The problem at this site is how to grip a stretch of β-strand where exposed backbone, aromatic rings and nonpolar side chains sit among glutamates. A binder has to supply hydrogen-bond partners, cover nonpolar surface and accommodate negative charge, all in a small area. The target is a transposase family protein from an Acholeplasmataceae bacterium, possibly just one domain of it. All structures and binding outcomes here are computed rather than measured.

Target sequence: MEELVRKLFGGTAYLAHWFEREELVLELESVQKEAECPHCKQKSSRVHSRYKRKFADLPIKGHPTRVILHCRKFFCDNPSCNHKAFTESFDFIKPMESKTERLISEVLKVSGNNSSRKAKAILEEEGIKISKATICNLKNKNC

Starting minibinder, 76 residues: AAALTPSQVKHVIAFLKRLKRHGIIKRYRYRRLRNGRVRKIIVRTRKGKRVRVYRTPNTVYFRYGKKRYQIPLRVA

Predicted complex (target, then binder):
Amino acid sequence: MEELVRKLFGGTAYLAHWFEREELVLELESVQKEAECPHCKQKSSRVHSRYKRKFADLPIKGHPTRVILHCRKFFCDNPSCNHKAFTESFDFIKPMESKTERLISEVLKVSGNNSSRKAKAILEEEGIKISKATICNLKNKNC
Amino acid sequence: AAALTPSQVKHVIAFLKRLKRHGIIKRYRYRRLRNGRVRKIIVRTRKGKRVRVYRTPNTVYFRYGKKRYQIPLRVA
């Protein structure tokens, strides 16, 4: 589990897992020692606050997967920056998203040459439960 | 299950400290034997319940409700 988490969720560490019906729930913590302010690009290691993010990922060992990630906000200490604090970033998920980049990529890959109806059916066979509306929204947002 | 070596204890305690930092557990206790090995690790959850930490040949784990908390005994 820890090795897999390091590979799939860079900058995080495993805390716990359990199952809710057939769904794997994975609880992680950020272990990044510093974060870069998105506005001024200066790095900070001064933690402002802590919060949780919840998001979906590709199936792990055939199980639909949901992640609970313990994240932080950092102070921006650059006096030339107008922003007081910022959330840390991760390579596997964009800000404000509820799906990992690789989950979005798989949805777009399957939906690229299929109707949203057919793409939904294919994705469900892979263990990805997603609505046709969401597929359509992802296609429009990422075209 | 055999008692944990001092090296394995260090690794397990580091994990328990992380769980405490996130408020998942409140505290932990363990018994140190004369040879420095450790047995019978008990954690107290944030709700105050006591749960025993179990060992397999390759992992240390405990359960609280439906949740499984585990680490490998070997550092990869």

The binder meets the target mainly through its first helix and sixth strand. Every edit is to the binder, and each trial starts from the running best, initially the sequence above.

Trial 1 is R68I, in strand 6. The arginine lies against target H17 and hydrogen-bonds to Y14 and the H17 backbone. Once R68I is introduced, the predicted interaction strengthens, and the edit is kept. Isoleucine preserves these contacts, while binder F15 and Q70 gain contacts with target Y14 and a few helix contacts lapse. A β-branched residue suits a strand, so it may steady the backbone pairing.

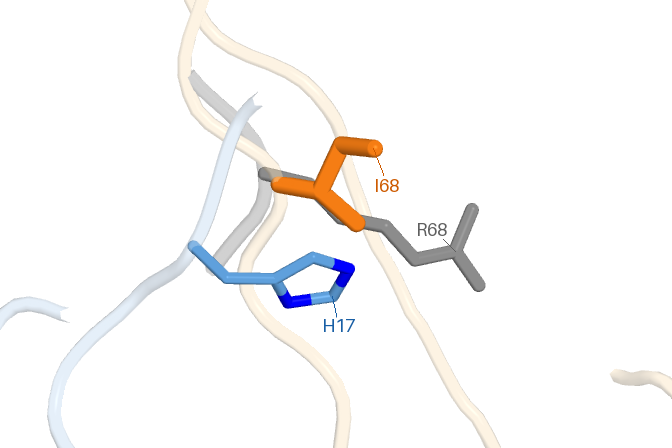
R68I beside target H17, with the old side chain gray, the new one orange and target residues blue. These views use one predicted model apiece and draw its polar contacts as dashes; a bond that most other predictions lack is treated as absent in the text.

Trial 2 is K67M, one position back. The lysine rests on target A16 and W18 and forms a salt bridge with E27. With K67M, the binder is predicted to hold the target far less firmly. No reliable binding pose emerges. Methionine keeps a long, flexible chain but has no charge, which suggests that the salt bridge matters.

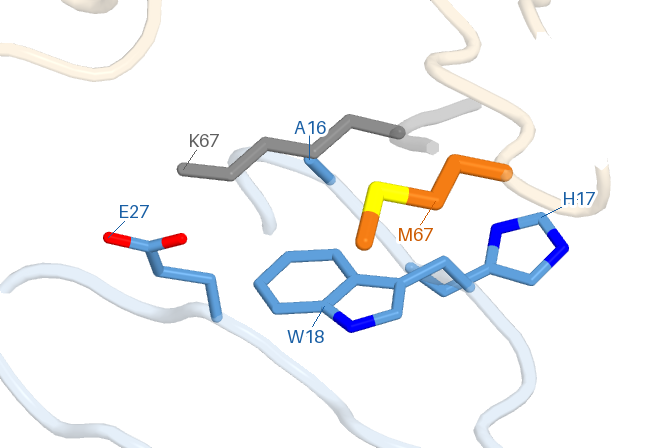
K67M with target A16, H17, W18 and E27.

Trial 3 is F15L+R18L, both in helix 1. F15 sits against target Y14 and L15, while R18 hydrogen-bonds to the Y14 backbone and pairs with E29. With both leucines in place, the binder is predicted to fall far short of the running best. The model cannot place it with confidence. A ring and a charge vanish together, so either could be responsible.

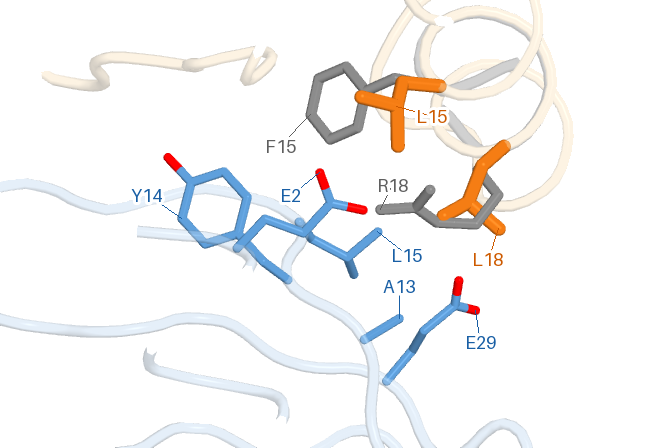
F15L+R18L overlaid on the earlier pose, near target Y14, L15 and E29.

Trial 4 is H11K+H22E, in the same helix. H11 hydrogen-bonds to target E2, and H22 touches target L15 and hydrogen-bonds to E29. The computed effect is strongly unfavorable for binding. The pose becomes uncertain. A glutamate facing E29 would plausibly be repelled, though H11K may contribute too.

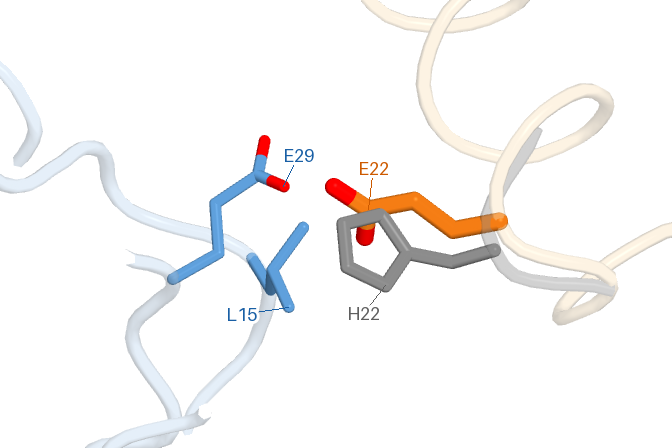
H22E overlaid on the earlier pose, near target L15 and E29.

Trial 5 is R18Y+Q70E. R18 links the target's Y14 backbone and E29, while Q70, in strand 6, lies on H17 and hydrogen-bonds to Y14 through backbone. Against the target, this form is predicted to perform far worse than the running best. It has no dependable pose. Tyrosine cannot replace a salt bridge, but this trial alone cannot separate the edits.

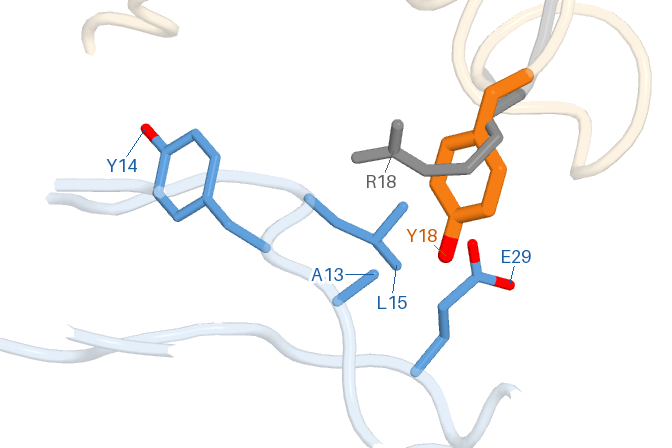
R18Y overlaid on the earlier pose, near target Y14, L15 and E29.

Trial 6 is I71T, at a strand 6 residue with no steady target contact. Once it is introduced, the modelled interaction weakens. The threonine grazes target E2 and the pose shifts, with binder F15 and R18 losing their hold on Y14. The isoleucine may help support the binder's own structure.

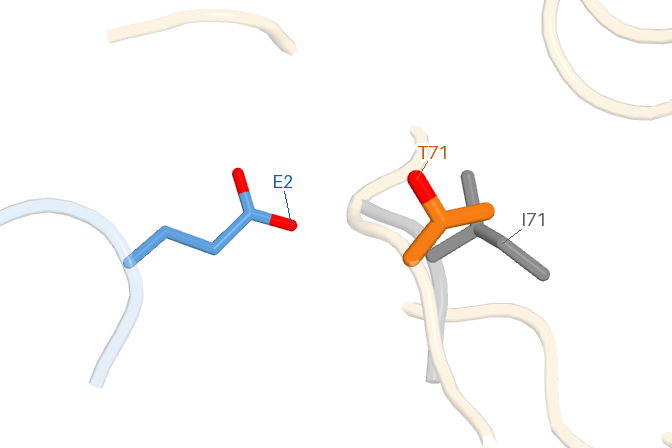
I71T near target E2, with the old binder laid onto the new pose.

Trial 7 is Q70E alone, changing the glutamine that contacts target Y14 and H17. With it, the binder is expected to hold the target more firmly, and this becomes the running best. The contacts stay the same and so do not explain the gain; perhaps an acid offsets some of this binder's crowded positive charge. The result also points to R18Y as the cause of the loss in trial 5.

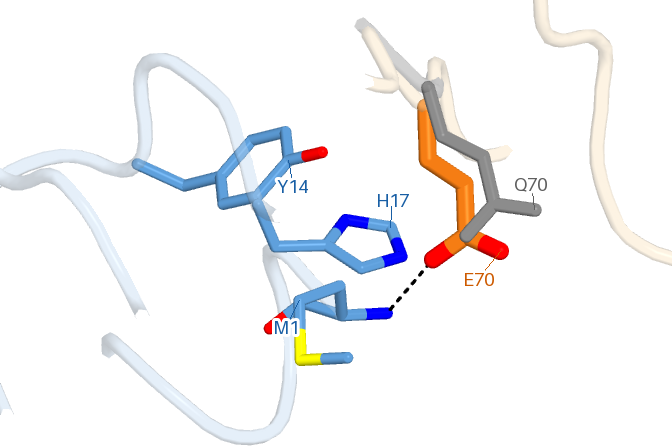
Q70E with target M1, Y14 and H17.

Trial 8 is Y54K+I71T, in strands 4 and 6, where neither original residue steadily touches the target. With these in place, the binder underperforms the running best in the prediction. T71 hydrogen-bonds to target E2, and K54 stays out of the interface. Both edits replace a large, mostly nonpolar side chain with a polar one, which might loosen the fold.

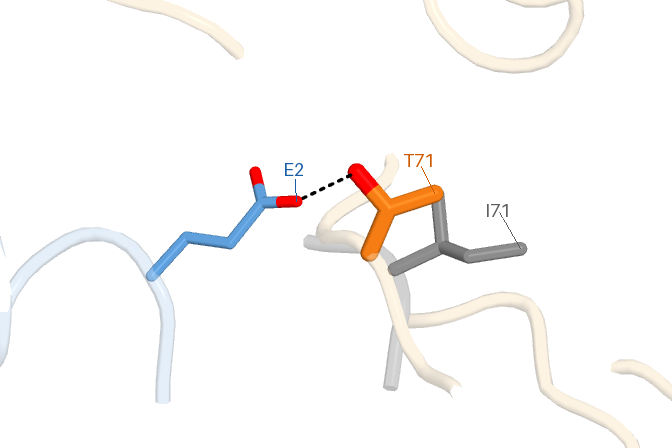
The I71T edit of this pair, beside target E2.

Trial 9 is I71T alone, now alongside E70. The isoleucine has no lasting contact with the target. The predicted effect is unfavorable for binding. T71 again bonds to target E2, but neighboring E70 loses its backbone hydrogen bond to Y14. The new polar contact apparently does not repay the loss of isoleucine's bulk.

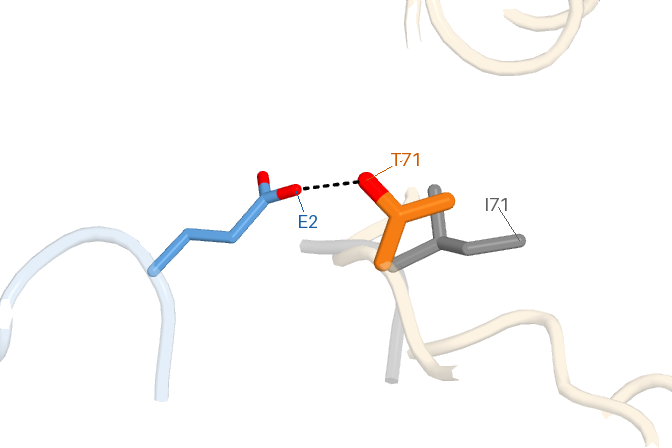
The single edit I71T beside target E2.

Trial 10 is F15L+E70R. Here F15 leans on target Y14, and E70 contacts Y14 and H17. This form is predicted to perform far worse against the target than the running best. No trustworthy pose is found. The lost ring and the reversed charge are both plausible causes.

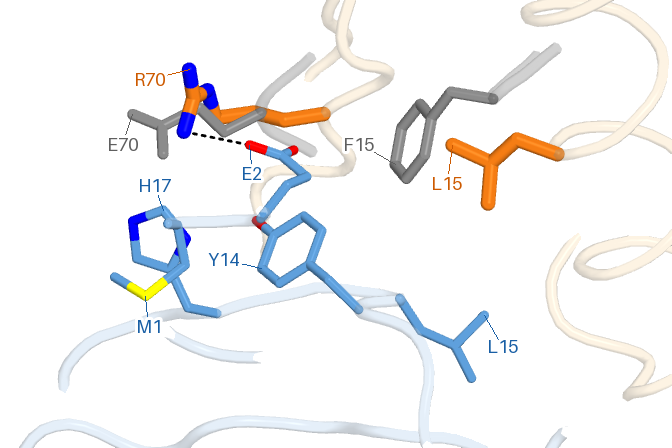
F15L+E70R with target M1, E2, Y14, L15 and H17.

Trial 11 is R27K, at a strand 1 residue that makes no steady target contact. Once it is introduced, the predicted interaction persists essentially unaltered, and the edit is not kept. Lysine also stays clear of the target, so little change is reasonable for a swap that conserves charge.

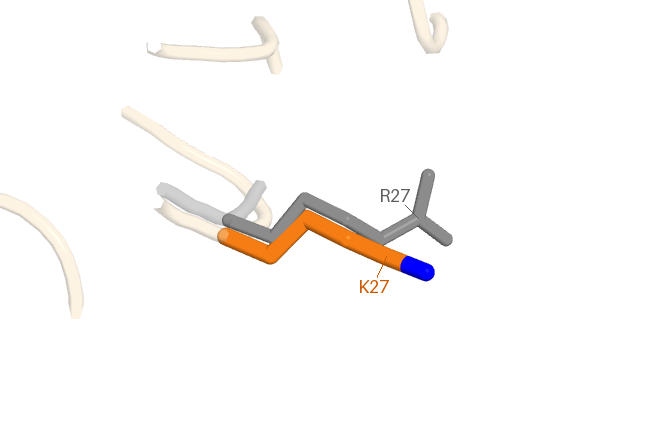
R27K, with no target residue close enough to draw.

Trial 12 is K67F, replacing the lysine that spans target A16, W18 and E27. With K67F, the binder is modelled as holding the target much less firmly. Phenylalanine still meets W18 but loses A16 and the salt bridge. As with methionine, a hydrophobic side chain seems unable to stand in for a charged tip at E27.

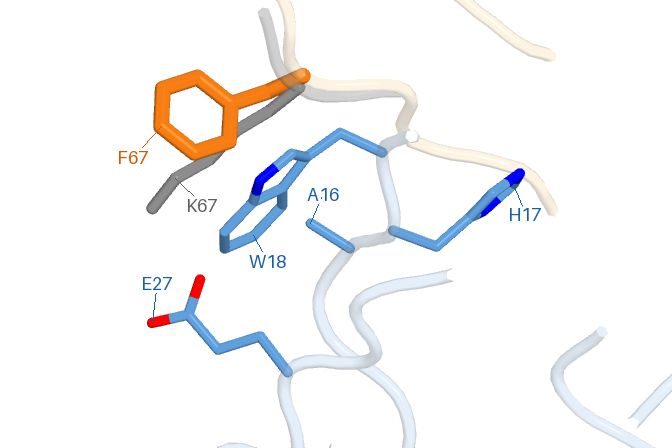
K67F with target A16, H17, W18 and E27.

Trial 13 is K66N, in the loop before strand 6. This lysine lies against target W18 and pairs with E20. With K66N in place, the binder is predicted to underperform the running best. Asparagine only brushes W18, and the salt bridge is gone. It is probably too short to cover the ring, and it has no charge to offer E20.

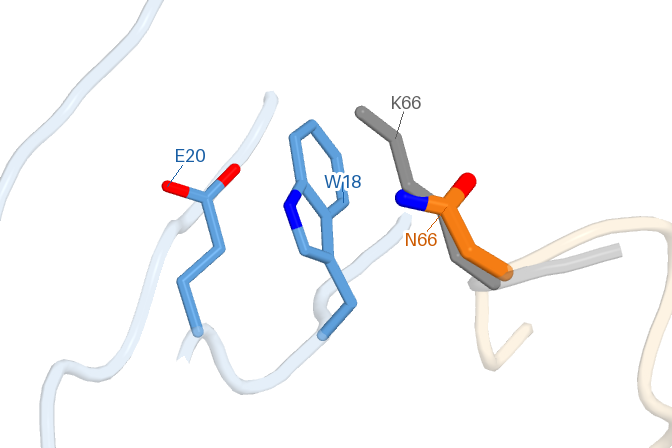
K66N with target W18 and E20.

Trial 14 is I41V+T59S, in a loop and strand 5, neither in steady contact with the target. The computed effect is favorable for binding, and both are carried forward. Each side chain is one carbon smaller and still makes no steady contact. The interface offers no explanation, and neither edit can be credited separately.

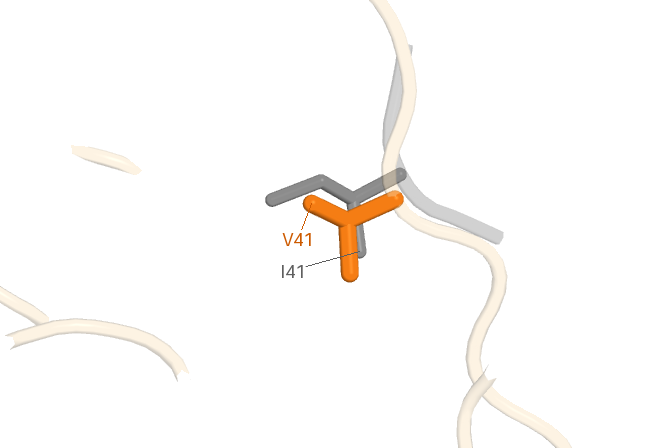
I41V, with no target residue close enough to draw.

Trial 15 is Y54K alone, at the strand 4 tyrosine that does not engage the target. Against the target, the Y54K form is expected to perform worse than the running best. Lysine makes no steady contact either, so the cost is presumably indirect, perhaps through poorer packing of the binder's sheet.

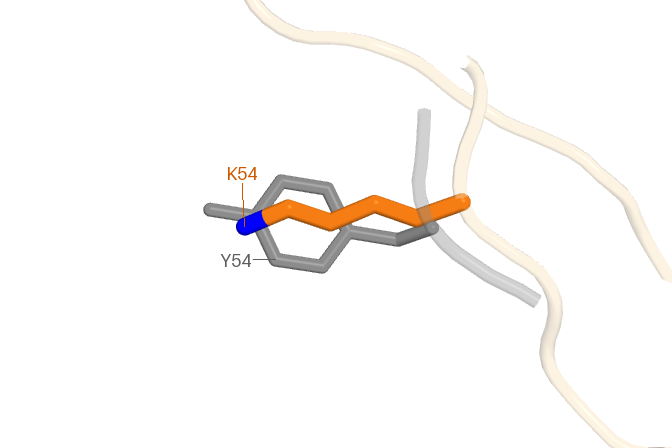
Y54K, with no target residue close enough to draw.

Trial 16 is F15M+K67R. F15 touches target Y14 and L15, and K67 touches A16, W18 and E27. Once the pair is introduced, the predicted interaction weakens sharply. Arginine keeps all of the lysine's contacts, whereas methionine reaches only Y14, and binder R18 loses its bond to that residue's backbone. This casts suspicion on F15M, without clearing K67R.

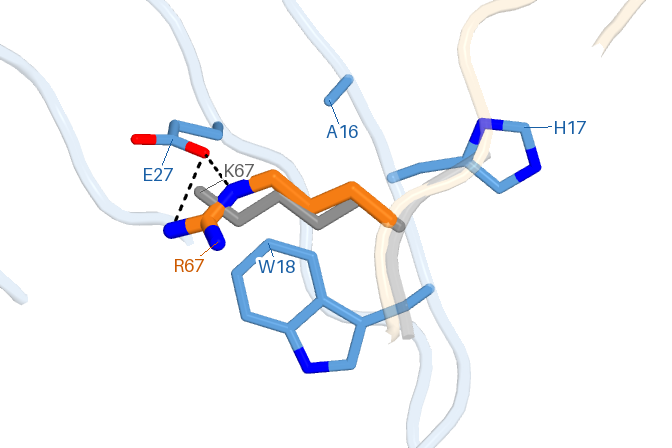
K67R with target A16, H17, W18 and E27.

Trial 17 is F15L+I68H. F15 rests on target Y14 and L15, while I68 bonds to Y14 and pairs with the H17 backbone. With these edits, the binder is predicted to hold the target far less firmly. Its placement is uncertain. Histidine could in principle keep the backbone bonds, but its effect cannot be separated from that of the leucine.

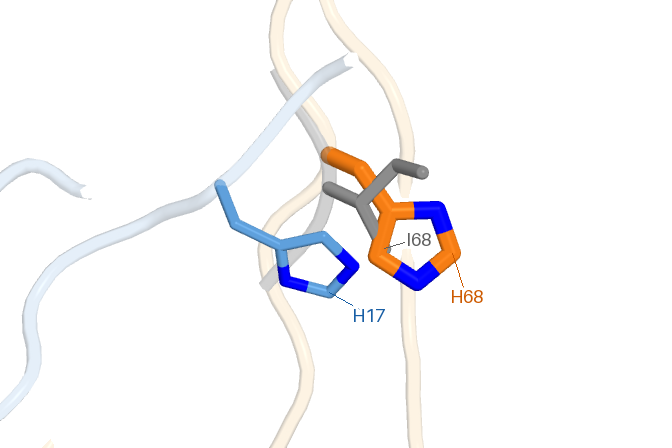
I68H beside target H17.

Trial 18 is F15L alone, removing the ring that meets target Y14 and L15. With it in place, the binder falls far below the running best in predicted binding. Again no convincing pose forms. Leucine is hydrophobic too, so the size and flat shape of phenylalanine probably matter. This edit could by itself account for trials 3, 10 and 17, which therefore say little about its partners.

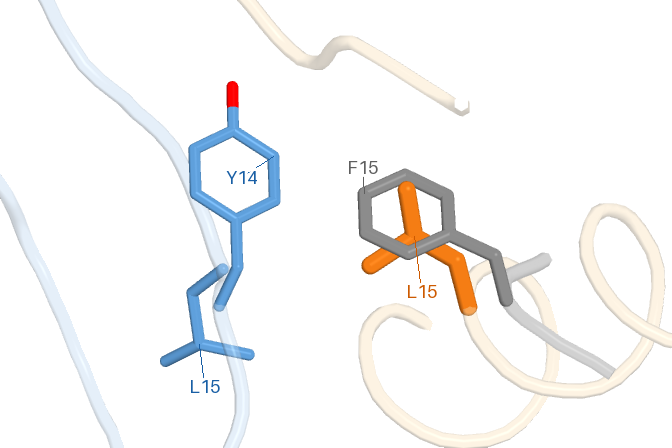
F15L with target Y14 and L15.

Trial 19 is V9I+Y64I, in helix 1 and strand 5, where neither residue has a steady target contact. The predicted effect is favorable for binding, and both are kept. The isoleucines also stay out of the interface. Better internal packing is possible, but the contacts do not show why the pair helps or which edit is responsible.

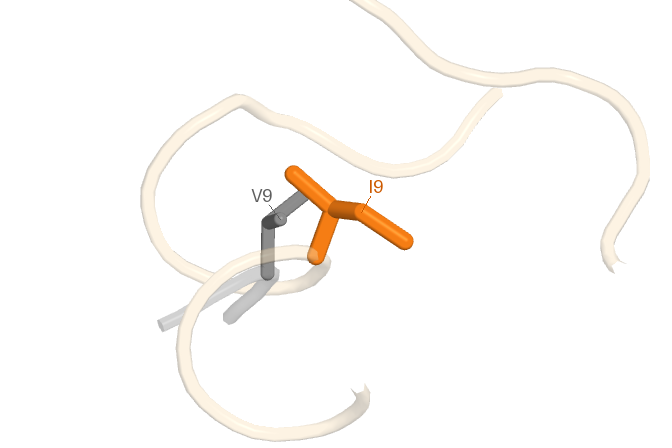
V9I, with no target residue close enough to draw.

The best design overall is V9I+I41V+T59S+Y64I+R68I+Q70E. It is predicted to bind far better than the start, and its interface is modelled with confidence.

Final sequence: AAALTPSQIKHVIAFLKRLKRHGIIKRYRYRRLRNGRVRKVIVRTRKGKRVRVYRTPNSVYFRIGKKIYEIPLRVA

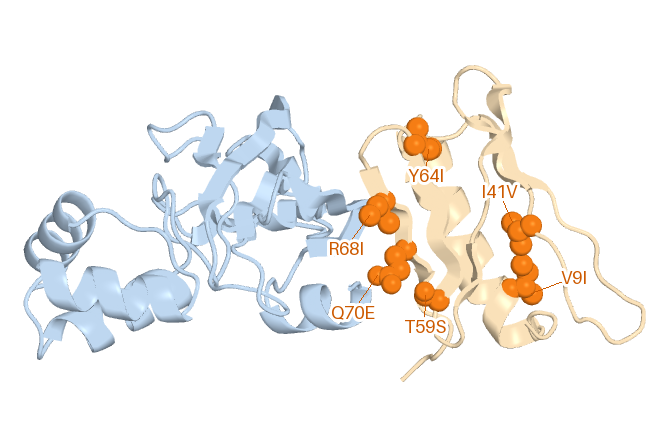
The final complex, with the target pale blue, the binder pale orange and side chains that differ from the start as orange spheres.

For this target, the predictions favor a binder strand that pairs with the backbone around target Y14 to H17. Isoleucine at binder position 68 and glutamate at 70 are preferred to the original arginine and glutamine, with binder Y69 covering target L15 and A16. Just before them, the model favors long, positive side chains: binder K66 and K67 lie against target W18 and reach E20 and E27, respectively. From the helix, it favors the aromatic F15 against target Y14, and R18 bridging the Y14 backbone and E29. Binder H22 also bonds to E29, though its contribution is never isolated.

The changes to avoid, on these predictions, are neutral replacements for either lysine, leucine at binder position 15, tyrosine at 18 and, less certainly, an acid facing target E29. Residues without steady target contacts matter as well: the model prefers binder Y54 and I71 to the polar replacements tried, even when the replacement adds a hydrogen bond to the target.